# Refining a minibinder against very short patch repair endonuclease

The target is the very short patch repair endonuclease from Olsenella sp.

Target sequence: MKISEIGSPMNNSVRKSMQGNRSTNTKPELILRKAMWRRGLKGYRVNCKNVPGTPDICNRRLNLAVFVHGCFWHRCPSCALPLPKSNSEYWRTKFARNVERDKLVISQLTSDGWRVEVVWECRLRGKTAEIEEVLDQLGKYWEKC

Starting binder sequence: QPEEYFAAGIVTVRLGDGRSYYIYWYSPKPKDPKRAEEITAELQRLHREFMRLRRRGASREELEKVARRMLELSKELQQ

Backbone model:
Amino acid sequence: MKISEIGSPMNNSVRKSMQGNRSTNTKPELILRKAMWRRGLKGYRVNCKNVPGTPDICNRRLNLAVFVHGCFWHRCPSCALPLPKSNSEYWRTKFARNVERDKLVISQLTSDGWRVEVVWECRLRGKTAEIEEVLDQLGKYWEKC
Amino acid sequence: QPEEYFAAGIVTVRLGDGRSYYIYWYSPKPKDPKRAEEITAELQRLHREFMRLRRRGASREELEKVARRMLELSKELQQ
């Protein structure tokens, strides 16, 4: 039996785990939420089930819906990730359906008065991360007061 | 392996005044695959340019010009 203090290793290991040394430990949406909190971009809700597409973050006062898109499944234009090796036509169809669903969701949201931001995973973690730029971009919504 | 790179995502391109464009890289079965590949590459270039301009604090007019070009190419890609 162990009373885990949530990670025996507290030095560099904890930092690496939080930075996605293990991909499941540091989800891009969690990275974004923590960064927004630190910057003072508050007043949002998370996993907004009552909003089309269930945005990862929404703020009704600002009419802002934010989706954090995984680069593989949502086919990030910047990453240009390769298709899975075999069955390329199958995967192209699968990914096209994902994009069509995203398009429908964004259309529904914008017709309802929402402003939609898509934040790609590659901007939030790894060597391509640019978290401060993302926060600057999102922070403009808070400056409208 | 040219078909191993398939860009089909969505980007939001927001101007400084809150105006937004939603740009789709959608081309699962293009009528002209060579043209679709050219458009996709140009969209990637323009998106990087837009992001650089935004970081520099470029004017709304400058940002909008790039965004409109991206939108035109996106429409051509979707047919």
């Amino acid at each position: 039996m162990k009373i885990s203090e949530i990670g025996s290793p507290m030095n560099n290991s904890v930092r690496k785990s939080m930075q996605g040394n293990r991909s499941t430990n540091t989800k891009p949406e969690l990275i974004l939420r923590k960064a927004m909190w630190r910057r003072g971009l508050k007043g949002y809700r998370v996993n907004c089930k009552n909003v089309p597409g269930t945005p990862d973050i929404c703020n009704r006062r600002l009419n802002l819906a934010v989706f954090v898109h995984g680069c593989f499944w949502h086919r990030c234009p910047s990453c240009a990730l390769p298709l899975p090796k075999s069955n390329s036509e199958y995967w192209r169809t699968k990914f096209a359906r994902n994009v069509e669903r995203d398009k429908l969701v964004i259309s529904q949201l914008t017709s309802d008065g929402w402003r939609v931001e898509v934040v790609w995973e590659c901007r939030l973690r790894g060597k391509t991360a640019e978290i401060e730029e993302v926060l600057d971009q999102l922070g403009k919504y808070w400056e409208k007061c | 392996q040219p078909e191993e790179y398939f860009a089909a995502g969505i980007v939001t391109v927001r101007l400084g005044d809150g105006r937004s464009y939603y740009i789709y890289w959608y081309s699962p079965k293009p009528k002209d695959p060579k043209r679709a590949e050219e458009i996709t590459a140009e969209l990637q270039r323009l998106h990087r340019e837009f992001m650089r301009l935004r970081r520099r604090g470029a004017s709304r007019e400058e940002l909008e010009k790039v965004a409109r070009r991206m939108l035109e190419l996106s429409k051509e890609l979707q047919q």

Every structure and every effect on binding here is a computed prediction, not a measurement.

## R14Q+H47N+R55V

The binder's Arg14, on its first strand, forms a salt bridge with the target's Glu117 and hydrogen bonds to Tyr141 and the backbone of Gln137. On the binder's first helix, His47 grazes the target's Ser78, and Arg55 pairs with the target's Glu130. Would R14Q+H47N+R55V make the binder better?

Probably not; it is predicted to be worse, and the starting design remains the current lead. The variant has no reliable pose to inspect. Removing two positive charges that face glutamates is a plausible cost, but no single edit can be blamed.

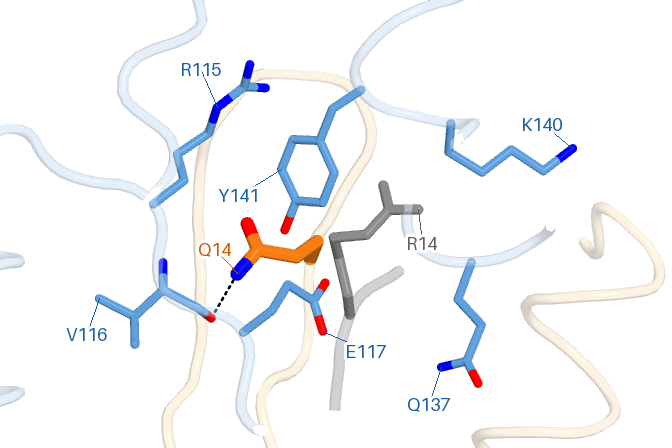
R14Q, with the old side chain in gray, the new one in orange, and target residues including Glu117, Gln137 and Tyr141 in blue. In every panel, a dashed line is a polar contact in that particular model; the text counts only contacts that most of the models share.

## E3G+R14K+R48H

The binder's Glu3, in the N-terminal loop, brushes the target's Leu83, and its Arg48, on the first helix, brushes the target's Ser78. Its Arg14, partner to the target's Glu117, becomes lysine. Would you expect E3G+R14K+R48H to destabilise the complex?

Yes, the complex is predicted to be less stable, and the edits are dropped. No dependable pose emerges. Lysine keeps the charge but may not reproduce arginine's spread of hydrogen bonds, although the other edits could also contribute.

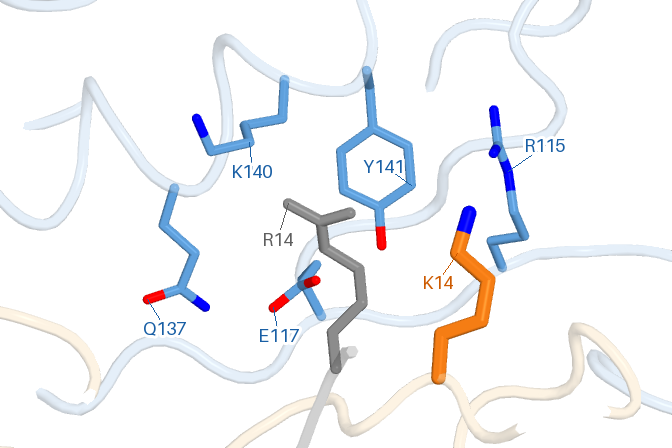
R14K, laid onto the earlier pose, near the target's Glu117, Gln137 and Tyr141.

## G16D+Y24W

The binder's Gly16 sits in a loop with no lasting target contact, while its Tyr24, on the second strand, rests against the target's Lys103. Is the G16D+Y24W version a better binder than the current lead?

Yes, it is predicted to be far better, and it becomes the current lead. Asp16 finds no steady partner, but Trp24 spans the target's Val99, Asp102, Lys103 and Ile106. Nearby, the binder's Ile10 trades the target's Asp102 and Lys103 for Val118. The broad indole ring probably covers this helical face more fully than tyrosine does, though the two edits are not tested apart.

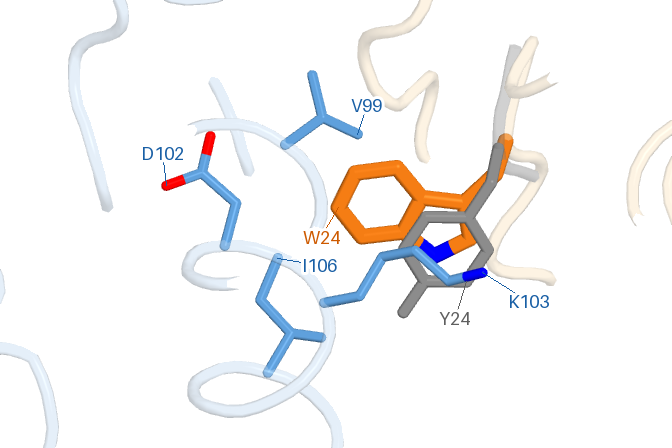
Y24W beside the target's Val99, Asp102, Lys103 and Ile106.

## E4Q+Y5F

In the binder's N-terminal loop, Glu4 makes a backbone-to-backbone hydrogen bond with the target's Leu83, and Tyr5 lies against the target's Leu81 and Pro82. Is E4Q+Y5F expected to enhance affinity or reduce it?

It is expected to reduce it, so the current lead stays. Both residues now meet the target's Arg92, Gln4 only faintly and Phe5 through a backbone hydrogen bond. The binder's Thr12 also loses the target's Glu117 and Val118, which suggests that a change in this loop can disturb the strand beyond it.

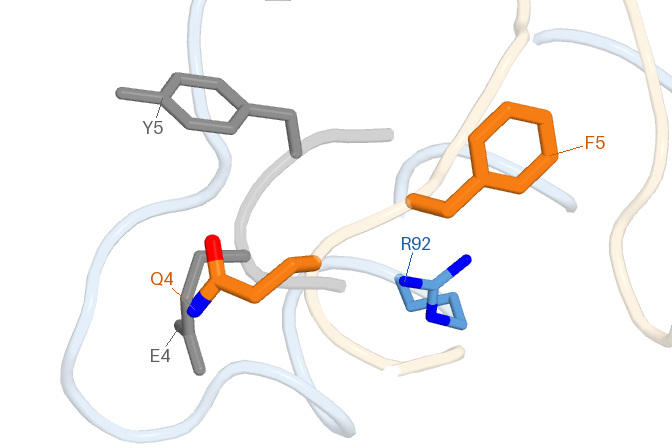
E4Q and Y5F near the target's Arg92, with the old binder laid onto the new pose.

## I10V+W25Y+R54S

The binder's Ile10, on the first strand, nestles against the target's Ile106 and Val118, with a backbone hydrogen bond to Trp120. Its loop residue Trp25 covers the target's Pro77, and its Arg54, on the first helix, leans on the target's Gln137. If I10V+W25Y+R54S were built, would it beat the current lead?

Probably not; it is predicted to fall far short, with no trustworthy pose. All three edits shrink a contacting side chain, so lost packing is a reasonable guess, but their shares cannot be separated.

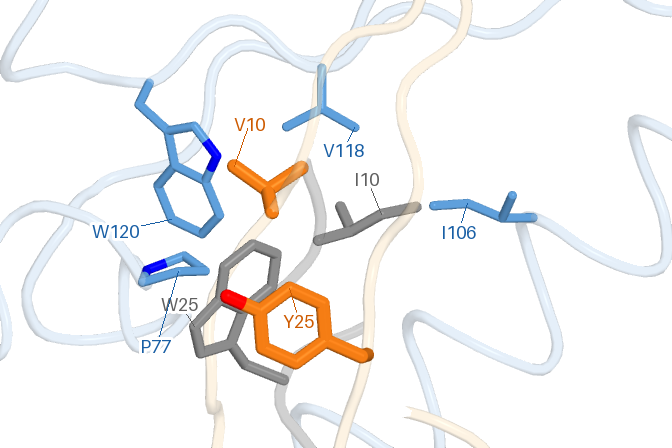
I10V and W25Y, laid onto the earlier pose, with the target's Pro77, Ile106, Val118 and Trp120.

## A7E+Q44E

The binder's loop residue Ala7 skims the target's Arg75, Cys76, Pro77 and Ala80. Its Gln44, on the first helix, just reaches that same proline. Would A7E+Q44E improve the binder?

Probably not; the prediction is far worse, and the variant cannot be placed reliably. Carboxylates are costly to shield from water, and this target loop may offer neither the room nor the partners to accommodate them.

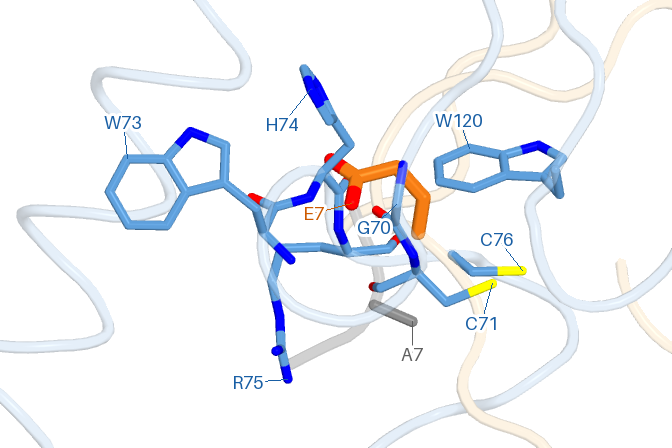
A7E, laid onto the earlier pose, near the target's His74, Arg75, Cys76 and Trp120.

## E4K

This edit reverses the charge of the binder's Glu4, whose backbone bonds to that of the target's Leu83. Would you expect E4K to destabilise the complex?

Yes, the modelled complex is less stable, and the current lead is kept. Lys4 holds no steady contact, while the binder's Glu3 gains a salt bridge with the target's Arg92. The loop seems to rearrange, and in this design the new pairing may not repay the lost backbone bond.

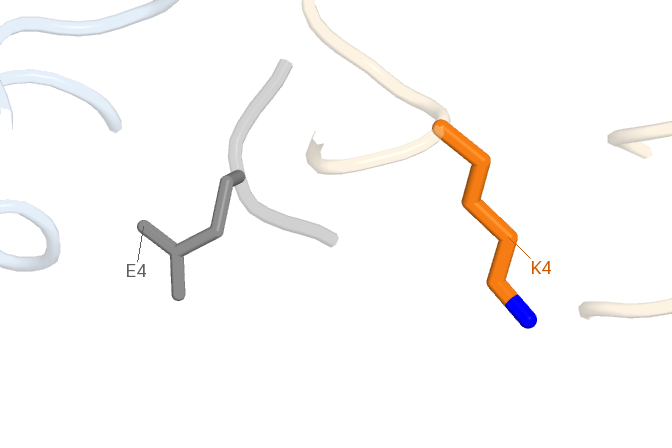
E4K, with the old binder laid onto the new pose and no target residue close enough to draw.

## P28V+Q44I

The binder's Pro28, in the loop after the second strand, lightly touches the target's Arg92, and its Gln44 lightly touches the target's Pro77. Is the P28V+Q44I version a better binder than the current lead?

No, it is predicted to be a far poorer one, and its pose is uncertain. Such faint contacts do not explain so large a drop. Proline may help shape its loop, or isoleucine may be ill suited to a site where glutamine can form a hydrogen bond.

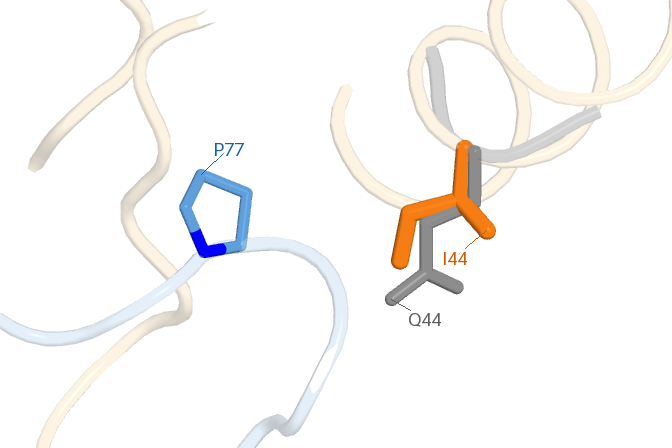
Q44I, laid onto the earlier pose, beside the target's Pro77.

## T12P

The binder's Thr12, within the first strand, hydrogen bonds to the target's Glu117 and sits against Val118. Should we expect T12P to raise affinity or lower it?

It is expected to lower it sharply, and no credible pose remains. Proline removes the hydroxyl group and the backbone amide hydrogen, and it fits poorly in most strands. It probably disrupts both this contact and the strand that presents the binder's Ile10 and Arg14.

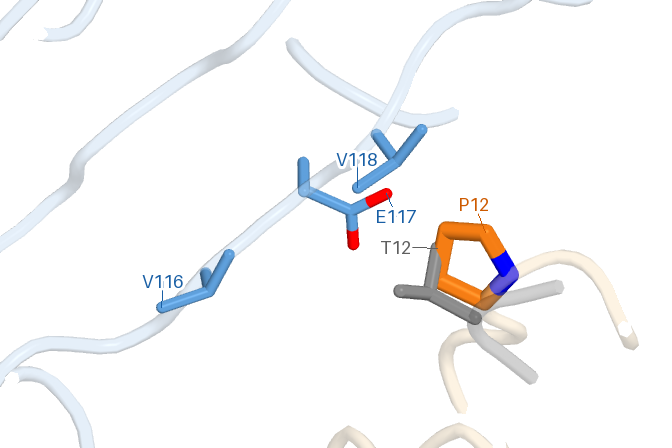
T12P, laid onto the earlier pose, opposite the target's Val116, Glu117 and Val118.

## R55H

In the current lead, Arg55 reaches from the first helix to form a salt bridge with the target's Glu133. If R55H were built, would it come out ahead at binding the target?

Probably not; it is predicted to fall short. His55 keeps no steady contact, the binder's Arg54 loses the target's Gln137, and the binder's Tyr26 loses the target's Glu100. Shorter and mostly uncharged, histidine is likely a poor match for this acidic patch.

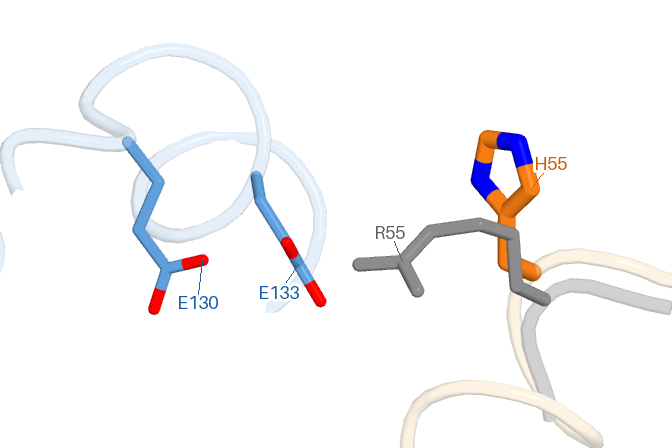
R55H near the target's Glu130 and Glu133.

## W25F

The binder's Trp25, just past the second strand, lies against the target's Pro77. Would W25F make the binder better?

Probably, yes; the prediction improves, and this variant becomes the current lead. Phe25 meets the same proline, so the contacts alone do not explain the gain. Aromatic rings pair well with proline, and the smaller ring may simply fit more comfortably.

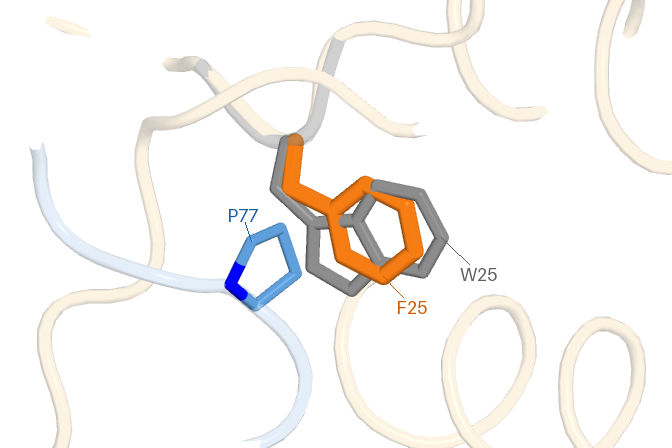
W25F beside the target's Pro77.

## E3G+A7G

The binder's Glu3 now grazes the target's Pro82 and Lys85, and its Ala7 is tucked against the target's Pro77. Would you expect E3G+A7G to destabilise the complex?

Yes, it is predicted to be much less stable, and the edits are dropped. Neither glycine holds a contact, and the pose shifts: the binder's Pro28 gains the target's Ala96, while its Thr12 loses the target's Glu117 and Val118. Losing alanine's methyl group and loosening the loop may let the binder slide.

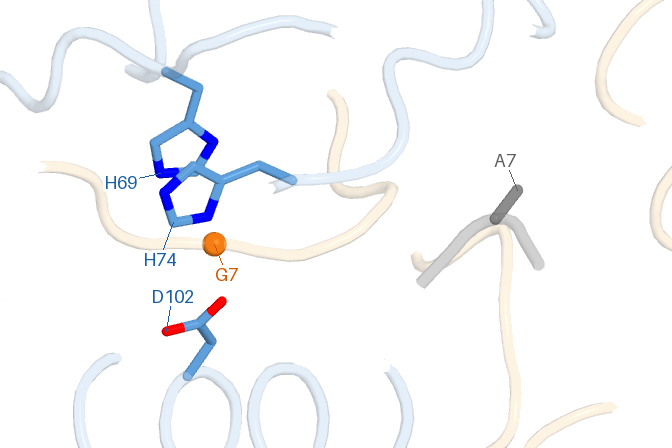
A7G near the target's His69, His74 and Asp102, with the old binder laid onto the new pose.

## E3G+E4K+S20P

The binder's Glu3 skims the target's Pro82 and Lys85, and its Glu4 skims the target's Pro82, Leu83 and Arg92. Its Ser20, on the second strand, just reaches the target's Tyr141. Does the E3G+E4K+S20P version bind better than the current lead?

No, it is predicted to bind far more poorly, with no reliable pose. The original contacts are slight, so a proline distorting the strand is the natural suspect, as with T12P, although this variant does not isolate it.

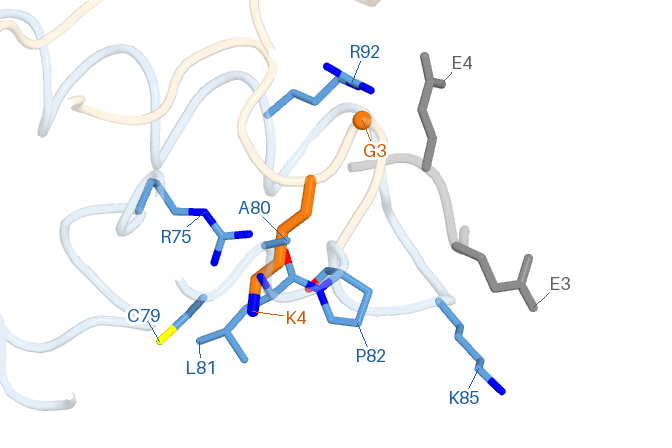
E3G and E4K, laid onto the earlier pose, near the target's Pro82, Lys85 and Arg92.

## E3D+A7L

Here the binder's Glu3, at the edge of the target's Pro82 and Lys85, gets shorter, while its Ala7, against the target's Pro77, gets larger. Is E3D+A7L expected to enhance affinity or reduce it?

It is expected to reduce it greatly, and the pose becomes uncertain. Leucine may be too bulky. Variants with glutamate, glycine and leucine at binder position 7 all fare far worse, which suggests that alanine's size suits the site, though each carries another edit.

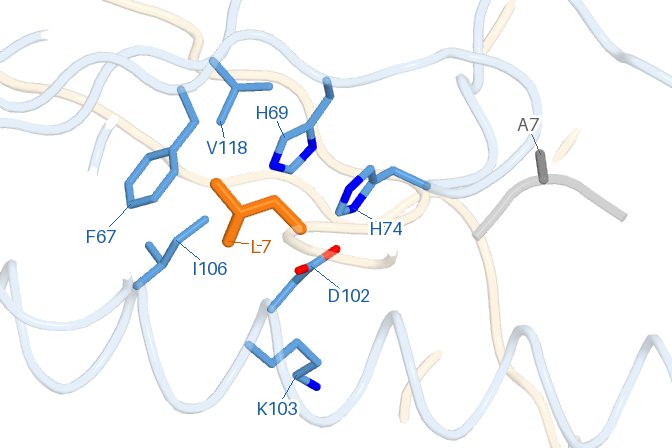
A7L, laid onto the earlier pose, with target residues including Phe67, His69, His74 and Ile106.

## E4D+Y5F+M51I

The binder's Glu4 brushes the target's Pro82, Leu83 and Arg92, and its Tyr5 rests on the target's Ala80. Its Met51, on the first helix, lies along the target's Glu133. If E4D+Y5F+M51I were built, would it beat the current lead?

Probably not; it is predicted to fall far behind. None of the new residues keeps a steady contact. The pose shifts, and the binder's Thr12 leaves the target's Glu117 and Val118 for the backbone of Val116. Both Y5F variants unsettle Thr12, so the tyrosine hydroxyl may matter, but both also change position 4.

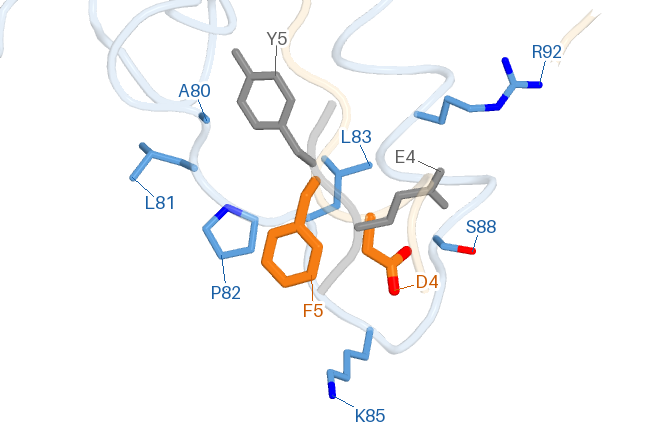
E4D and Y5F near the target's Ala80, Pro82, Leu83 and Arg92.

## E3G+E4K+A41K

The binder's Glu3 and Glu4 make only glancing contacts around the target's Pro82, and its Ala41, on the first helix, has no steady partner. Would E3G+E4K+A41K make the binder better?

Probably, yes; it is predicted to be better and becomes the current lead. None of the three new residues holds a target contact, so contacts do not explain the gain. A more positive overall charge or an effect within the binder might. E4K alone is unfavorable in an earlier design, so its effect seems to depend on context or to be outweighed here.

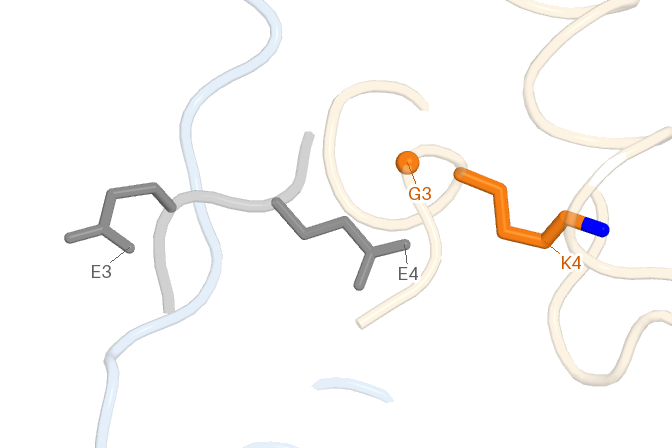
E3G and E4K, with the old binder laid onto the new pose and no target residue close enough to draw.

## What this target wants from a binder

The best design overall carries E3G+E4K+G16D+Y24W+W25F+A41K and is predicted to bind far better than the start, with a confidently modelled interface.

Final binder sequence: QPGKYFAAGIVTVRLDDGRSYYIWFYSPKPKDPKRAEEITKELQRLHREFMRLRRRGASREELEKVARRMLELSKELQQ

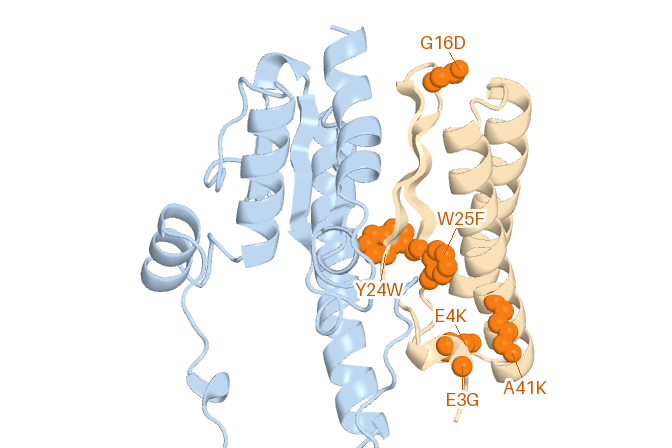
The whole final complex, with the target in pale blue, the binder in pale orange and the side chains that differ from the start as orange spheres.

The predictions favor a nonpolar, largely aromatic core. Binder position 24 appears to suit a broad ring, with tryptophan covering the target's helix from Val99 to Ile106. Beside it, the binder's Tyr22 meets the target's Thr110 and Val116, and its Tyr26 hydrogen bonds to the target's Glu100, though neither tyrosine is varied. Against the target's Pro77, phenylalanine is favored over tryptophan at binder position 25.

They also favor intact binder strands, with Ile10 against the target's Ile106 and Val118 and Thr12 bonded to the target's Glu117. Around this core, long polar side chains are retained: binder Arg55 pairs with the target's Glu133, and binder Gln44 bonds to the backbone of the target's Pro77. Binder Arg14 lies against the target's Tyr141, although it ends up near the target's like-charged Arg115 and without its original salt bridge.

The predictions disfavor proline in the binder's strands and histidine at position 55. Less certainly, since these edits come in combination, they disfavor replacing Tyr5, Ala7, Ile10, Arg14 or Gln44. Binder positions 3 and 4 can give up their contacts, but changes there are best judged in the design that will carry them.